# Designing a minibinder for an expression activator-related protein

Target, an expression activator-related protein from Gammaproteobacteria: MFELLYTSVSPEGLTENGLLEIQLEAQKHNASIGVTGMLVYYDREIMQILEGDQETVETLYESICHDERHTLVEVFYSGEIKQRAFSDWSMEVVVLDEGKVKKYLYNDRELGIENPLHNIMKTNPNRGKKTFLSLRDTYY

Starting binder, 66 residues: SEEEIIEEYAKILMKESGMSEEEAREIAKKIIEVMKRNGLDPEEDEEEAKILLRFAAYRYRLRAAQ

The binder starts with its second and third helices against a target helix running from Arg127 to Tyr139. Its third helix also reaches target Thr7, Glu45 and Phe76. All structures and binding effects here are computed, and however believable they seem, none has been measured.

Each mutant is made from the reference, the best design so far, and compared with it. Changes are always in the binder and come in groups, so their separate effects can only be inferred.

## The middle of the third helix

What happens with Leu40Phe, Leu52Arg and Phe55Tyr?

Prediction: The mutant is predicted to bind much worse, with no reliable placement on the target. In the reference, Leu52 rests on target Ser134 and Leu135, Phe55 on a largely greasy patch including target Met47 and Phe76, and loop residue Leu40 on target Lys130. Burying arginine's charge beside a leucine may be costly.

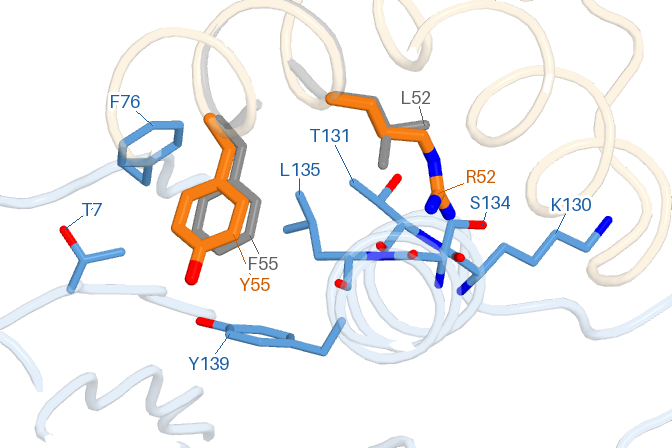
Phe55Tyr and Leu52Arg, overlaid on the reference pose near target Phe76, Ser134 and Leu135, with old side chains gray, new ones orange and target residues blue. Each close-up shows one of several predicted models, with close polar atoms joined by dashes; the text counts only contacts that most of the models share.

How does the binder fare with Arg37Trp, Phe55Met and Leu62Thr?

Prediction: It is expected to bind much worse, and its position becomes uncertain. Tryptophan cannot keep Arg37's salt bridge to target Asp137. Methionine lacks the ring that lay against target Phe76, and threonine offers less greasy surface than Leu62 gave target Val9.

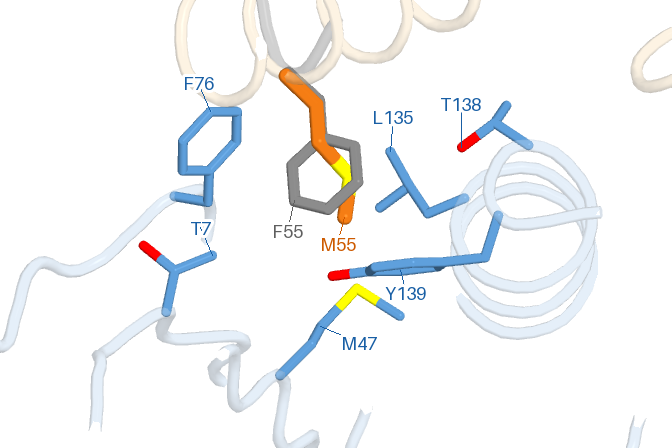
Phe55Met, overlaid on the reference pose beside target Met47, Phe76 and Leu135.

## The charged edges

What do Glu47Arg, Leu52Gln and Arg63Lys do?

Prediction: They are predicted to make binding worse, leaving no dependable model of the complex. Glu47 pairs with target Arg127, which an arginine would probably repel. Glutamine brings a polar group toward target Leu135, while lysine keeps the charge that Arg63 offers target Asp43 and Glu45.

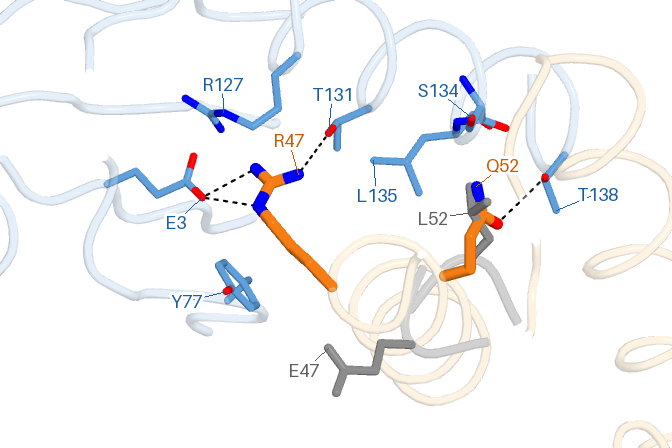
Leu52Gln and Glu47Arg, with target Arg127, Ser134 and Leu135.

What comes of Ile27Ala, Tyr58Lys and Arg59Lys?

Prediction: This mutant is modelled to bind worse, without a trustworthy pose. It gives up the Tyr58 ring that meets target Thr7 and Phe76, and alters the side chain that pairs with target Glu45. Ile27, in the second helix, has no lasting target contact, so any effect there may be on the binder's fold.

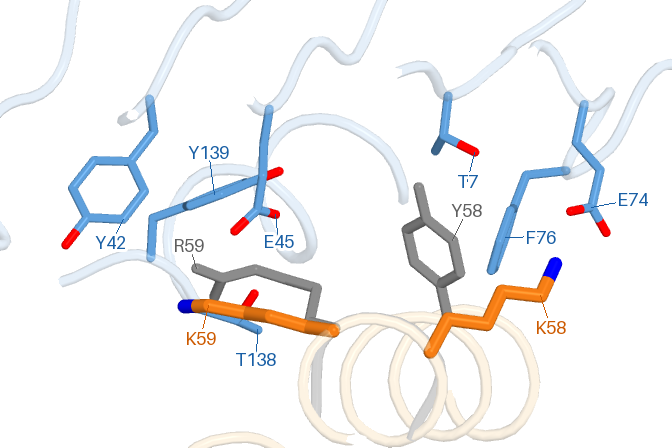
Tyr58Lys and Arg59Lys, overlaid on the reference pose near target Glu45, Phe76 and Tyr139.

Where do Lys30Arg, Tyr58Glu and Arg63Val lead?

Prediction: Predicted binding is much worse, and the placement is doubtful. Valine cannot form Arg63's salt bridges to target Asp43 and Glu45, and glutamate puts a charge where a ring met target Phe76. Arginine could in principle keep Lys30's hydrogen bond to the backbone of target Tyr140.

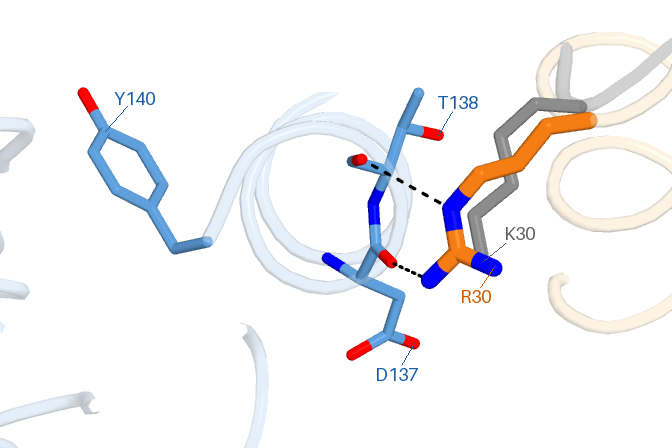
Lys30Arg, with target Asp137, Thr138 and Tyr140.

## The face of the third helix

What is the effect of Glu47Val, Glu48Leu and Phe55Ser?

Prediction: The mutant is predicted to bind much better and becomes the reference, carrying all three changes forward. Both glutamates formed salt bridges with target Arg127. Now Val47 nestles against target Tyr42, Pro116 and Ile120, and Leu48 against target Ile120, Arg127 and Thr131. Ser55 only grazes target Val93 and Leu135, where phenylalanine had a broad footprint.

The binder shifts, bringing Ile51 onto target Val40 and Tyr42 and Arg54 onto target Val95, while Arg37 loses its salt bridge. Plausibly, the smaller residue at 55 lets the helix settle where its hydrophobic side chains find better partners.

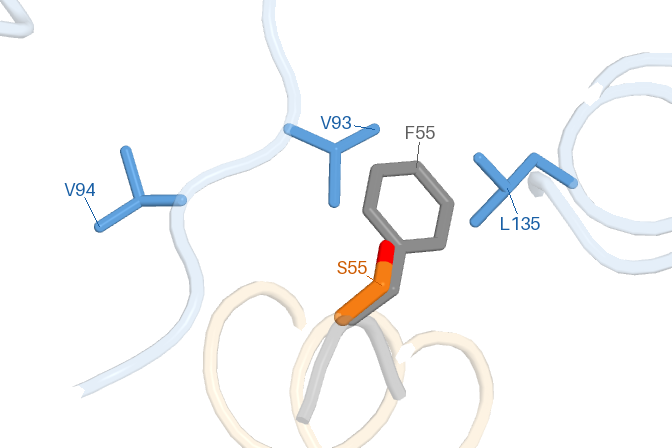
Phe55Ser, with the old binder overlaid on the new pose beside target Val93, Val94 and Leu135.

How do Leu48Phe, Arg54Gly and Arg59Met compare?

Prediction: The binder is expected to bind much worse with them. The pose moves, though Phe48 keeps leucine's partners and Met59 still touches target Tyr139. The clearest loss is at 54, where arginine paired with target Glu98 and hydrogen-bonded to the backbone of target Leu96. Glycine only brushes target Val101 and may also loosen the helix.

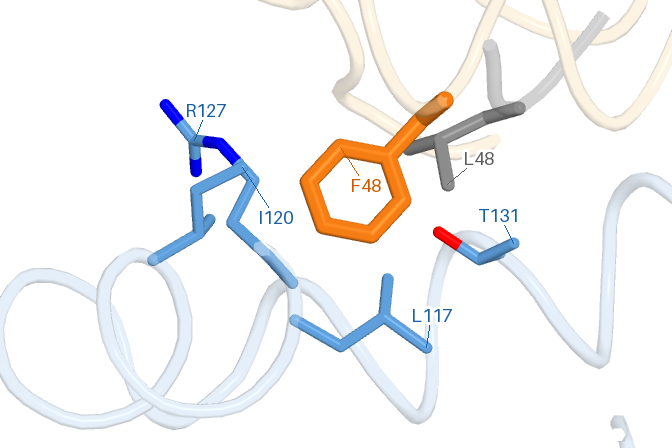
Leu48Phe, among target Leu117, Ile120, Arg127 and Thr131.

## Around the rim

What follows from Glu16Leu, Arg37Lys and Arg63Ser?

Prediction: The model has this mutant binding worse, even though Lys37 regains a salt bridge to target Asp137. Ser63 loses arginine's contact with target Tyr140, and position 16, in the first helix, makes no lasting contact either way. The binder shifts, taking Val47 off target Tyr42 and Ile51 off target Val40, which may outweigh the gains.

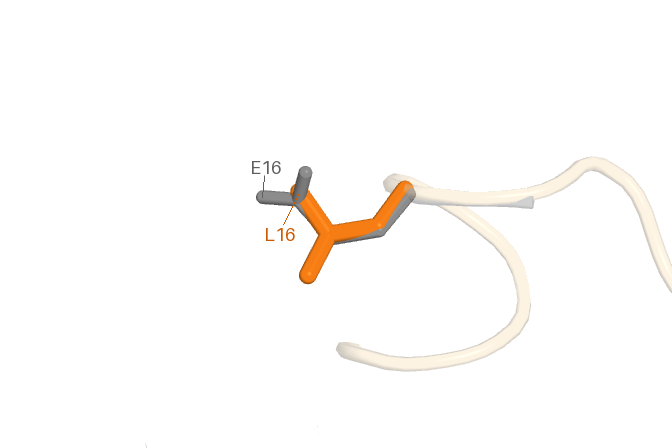
Glu16Leu, with the old binder overlaid on the new pose and no target residue near enough to draw.

## Along the target's Arg127–Tyr139 helix

What happens with Val47Phe, Leu48Gln and Leu52Phe?

Prediction: Much worse binding is predicted, with no settled pose. Val47 fits against target Pro116 and Ile120, and Leu52 against target Ser134 and Leu135, so two large rings may crowd these spots. Glutamine also makes the contact with target Ile120 more polar.

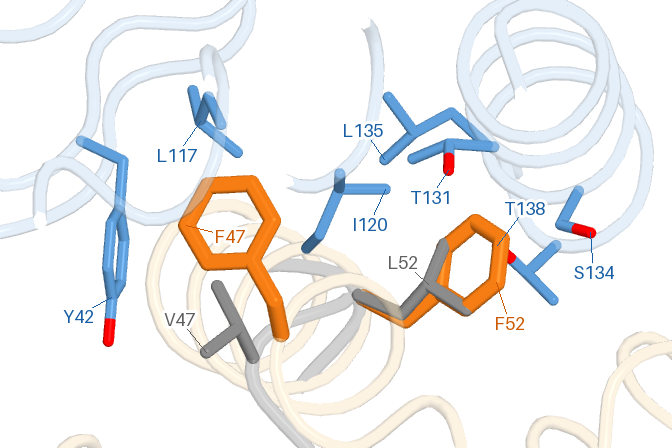
Val47Phe and Leu52Phe, overlaid on the reference pose near target Tyr42, Ile120 and Leu135.

What do Asn38Glu, Leu40Val and Leu48Asp bring?

Prediction: This binder is computed to bind much worse and cannot be placed reliably. Asn38, in the second helix, hydrogen-bonds to target Ser134 and Asp137, whereas glutamate lacks its donor group and would face a like charge. Val40 and Asp48 have less reach toward target Lys130 and Ile120, respectively.

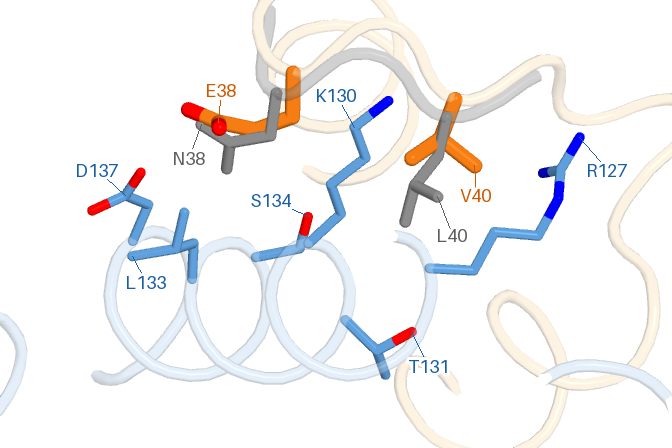
Asn38Glu and Leu40Val, overlaid on the reference pose near target Lys130, Ser134 and Asp137.

How does the design respond to Lys15Glu, Leu48Glu and Lys50Leu?

Prediction: It is predicted to bind better, and the mutant becomes the reference with all three changes. Glutamate, back at 48, keeps leucine's contacts with target Ile120 and Arg127 and adds a salt bridge to the latter. Lys50 only skimmed target Tyr42 and Glu98, but Leu50 finds a hydrophobic partner in target Leu111. Glu15 lightly touches target Tyr104, where lysine had no lasting contact.

The pose adjusts, so that Ile12 meets target Tyr106 and Lys30 bonds to the backbone of target Thr138, while Val47 leaves target Tyr42.

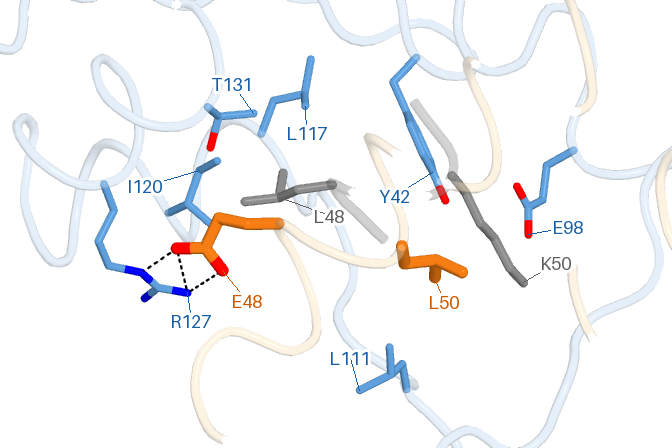
Leu48Glu and Lys50Leu, with target Leu111, Ile120 and Arg127.

## The target's strand and the long loop beyond it

What results from Glu46Ala, Glu48Asp and Ser55Phe?

Prediction: The combination is expected to bind much worse. In this reference, Ser55 hydrogen-bonds to target Glu92 and Tyr139. Phenylalanine touches target Val94, Leu135 and Tyr139 but makes neither bond. Ala46 loses glutamate's salt bridge to target Arg109, and the shorter Asp48 still pairs with target Arg127 but no longer reaches target Ile120.

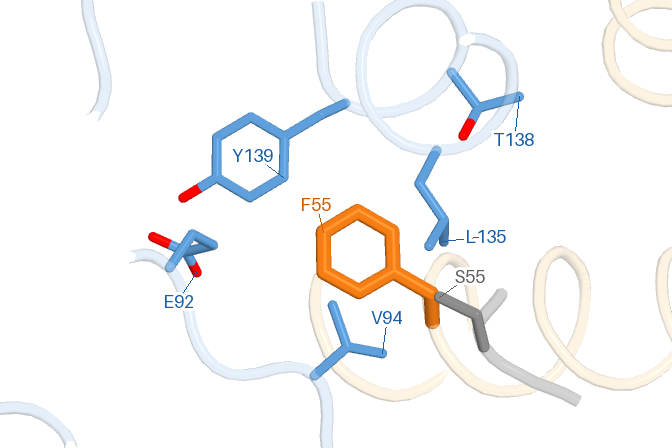
Ser55Phe, beside target Glu92, Val94, Leu135 and Tyr139.

What about Glu15Lys, Glu16Leu and Ser55Phe?

Prediction: This mutant, too, is predicted to bind much worse. Positions 15 and 16 lose touch with target Tyr104, Phe55 again forfeits serine's hydrogen bonds, and a shift pulls Ile51 off target Tyr42. Two poor results sharing Ser55Phe suggest that this pose prefers a small polar residue there, though neither tests it alone.

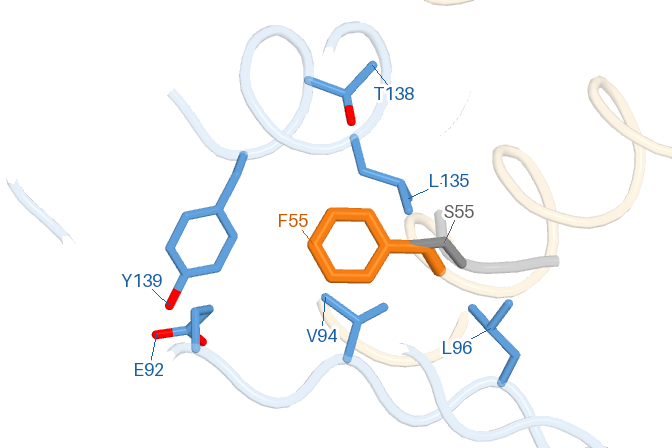
Ser55Phe, with target Glu92, Leu96, Leu135 and Tyr139.

How do Glu16Val, Arg54Gln and Tyr58Pro turn out?

Prediction: Binding comes out worse in the model, and the binder moves. Arg54 hydrogen-bonded to target Tyr42 and the backbone of target Lys102, while glutamine simply leans on target Leu96 and Val101. Val16 leaves target Tyr104. Pro58 loses tyrosine's contact with target Val93 and may distort the helix.

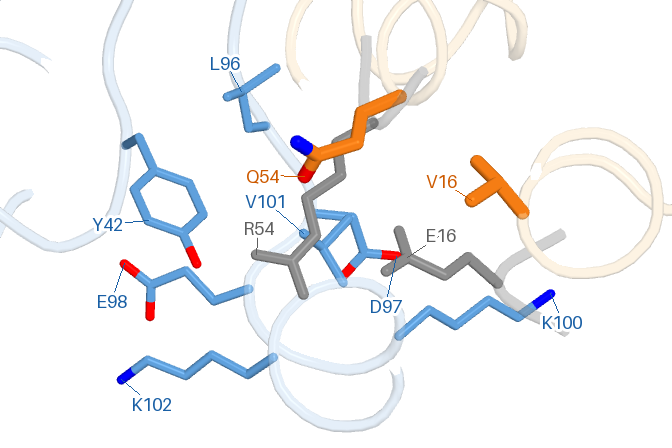
Arg54Gln and Glu16Val, near target Tyr42, Lys100, Val101 and Lys102.

What do Pro42Phe, Arg54Ala and Ala56Asp do to the complex?

Prediction: They yield much worse predicted binding and an unreliable pose. Alanine cannot make Arg54's side-chain hydrogen bonds. Loop residue Pro42 and helix residue Ala56 bond through their backbones to target Tyr106 and Tyr139, respectively, so new side chains might disturb the local shape, though the contacts do not settle this.

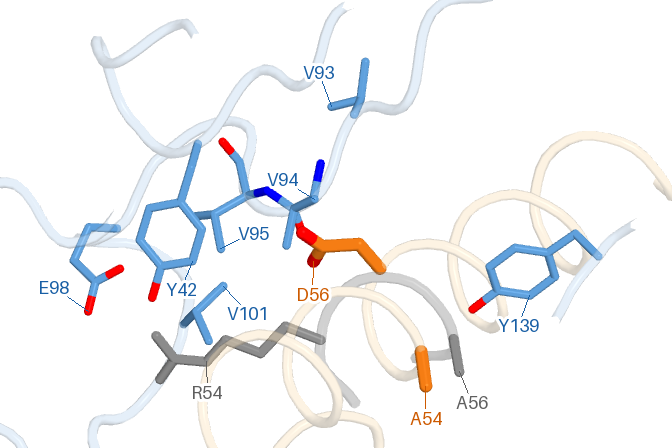
Arg54Ala and Ala56Asp, overlaid on the reference pose near target Tyr42, Val94 and Tyr139.

What is the outcome of Glu8Gln, Lys30Thr and Ile51Trp?

Prediction: The mutant is expected to bind much worse, with its position left unresolved. Ile51 sits among target Tyr42, Val94, Leu117 and Thr131, probably too tight a space for tryptophan. Threonine is likely too short for Lys30's bond to the backbone of target Thr138, whereas glutamine might preserve Glu8's bond to the backbone of target Asn107.

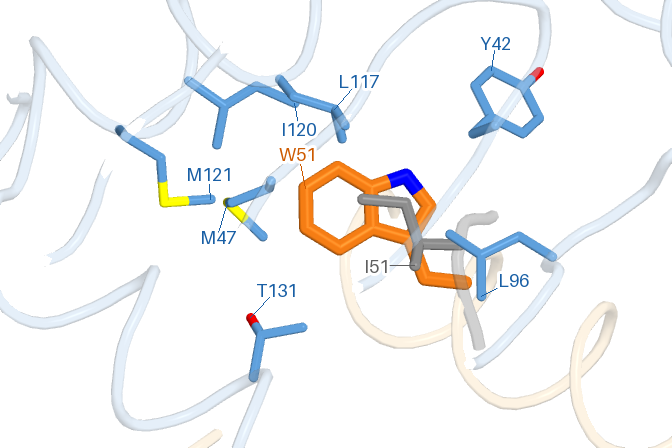
Ile51Trp, among target Tyr42, Leu117, Ile120 and Thr131.

## What this target wants

The best design overall carries Lys15Glu, Glu47Val, Lys50Leu and Phe55Ser, with Glu48 restored. It is predicted to bind much better than the starting binder, through a confidently modelled interface.

Final binder: SEEEIIEEYAKILMEESGMSEEEAREIAKKIIEVMKRNGLDPEEDEVEALILLRSAAYRYRLRAAQ

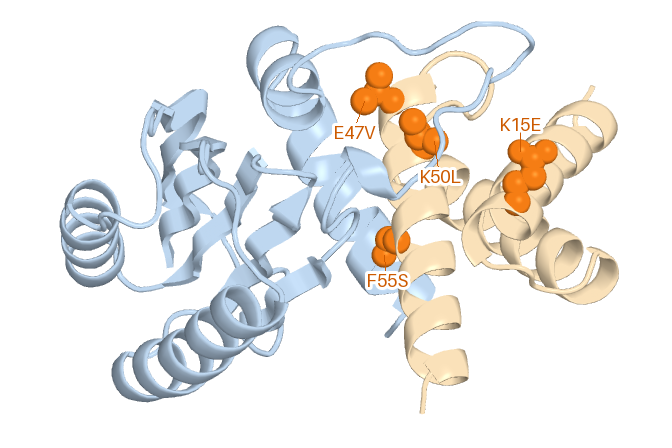
The whole final complex, with the target pale blue, the binder pale orange and side chains that differ from the start as orange spheres.

The predictions favor a third helix with modestly sized hydrophobic side chains: Val47 on target Pro116 and Ile120, Leu50 on target Leu111, Ile51 between target Tyr42 and Leu117, and Leu52 on target Leu135.

Around these, they favor well-matched polar groups. Glu48 is long enough both to touch target Ile120 and to pair with target Arg127. Glu46 pairs with target Arg109, Arg54 bonds to target Tyr42 and Lys102, and the small Ser55 bonds to target Glu92 and Tyr139. From the second helix, Lys30 and Asn38 hydrogen-bond to the target helix, while the first helix rests on target Tyr104 and Tyr106.

In this pose, the predictions argue against large rings at 47, 51, 52 or 55, shorter replacements for Arg54, aspartate at 48, an acid facing target Asp137, and glycine or proline within the third helix. Each was tried alongside other changes, so these preferences remain inferences.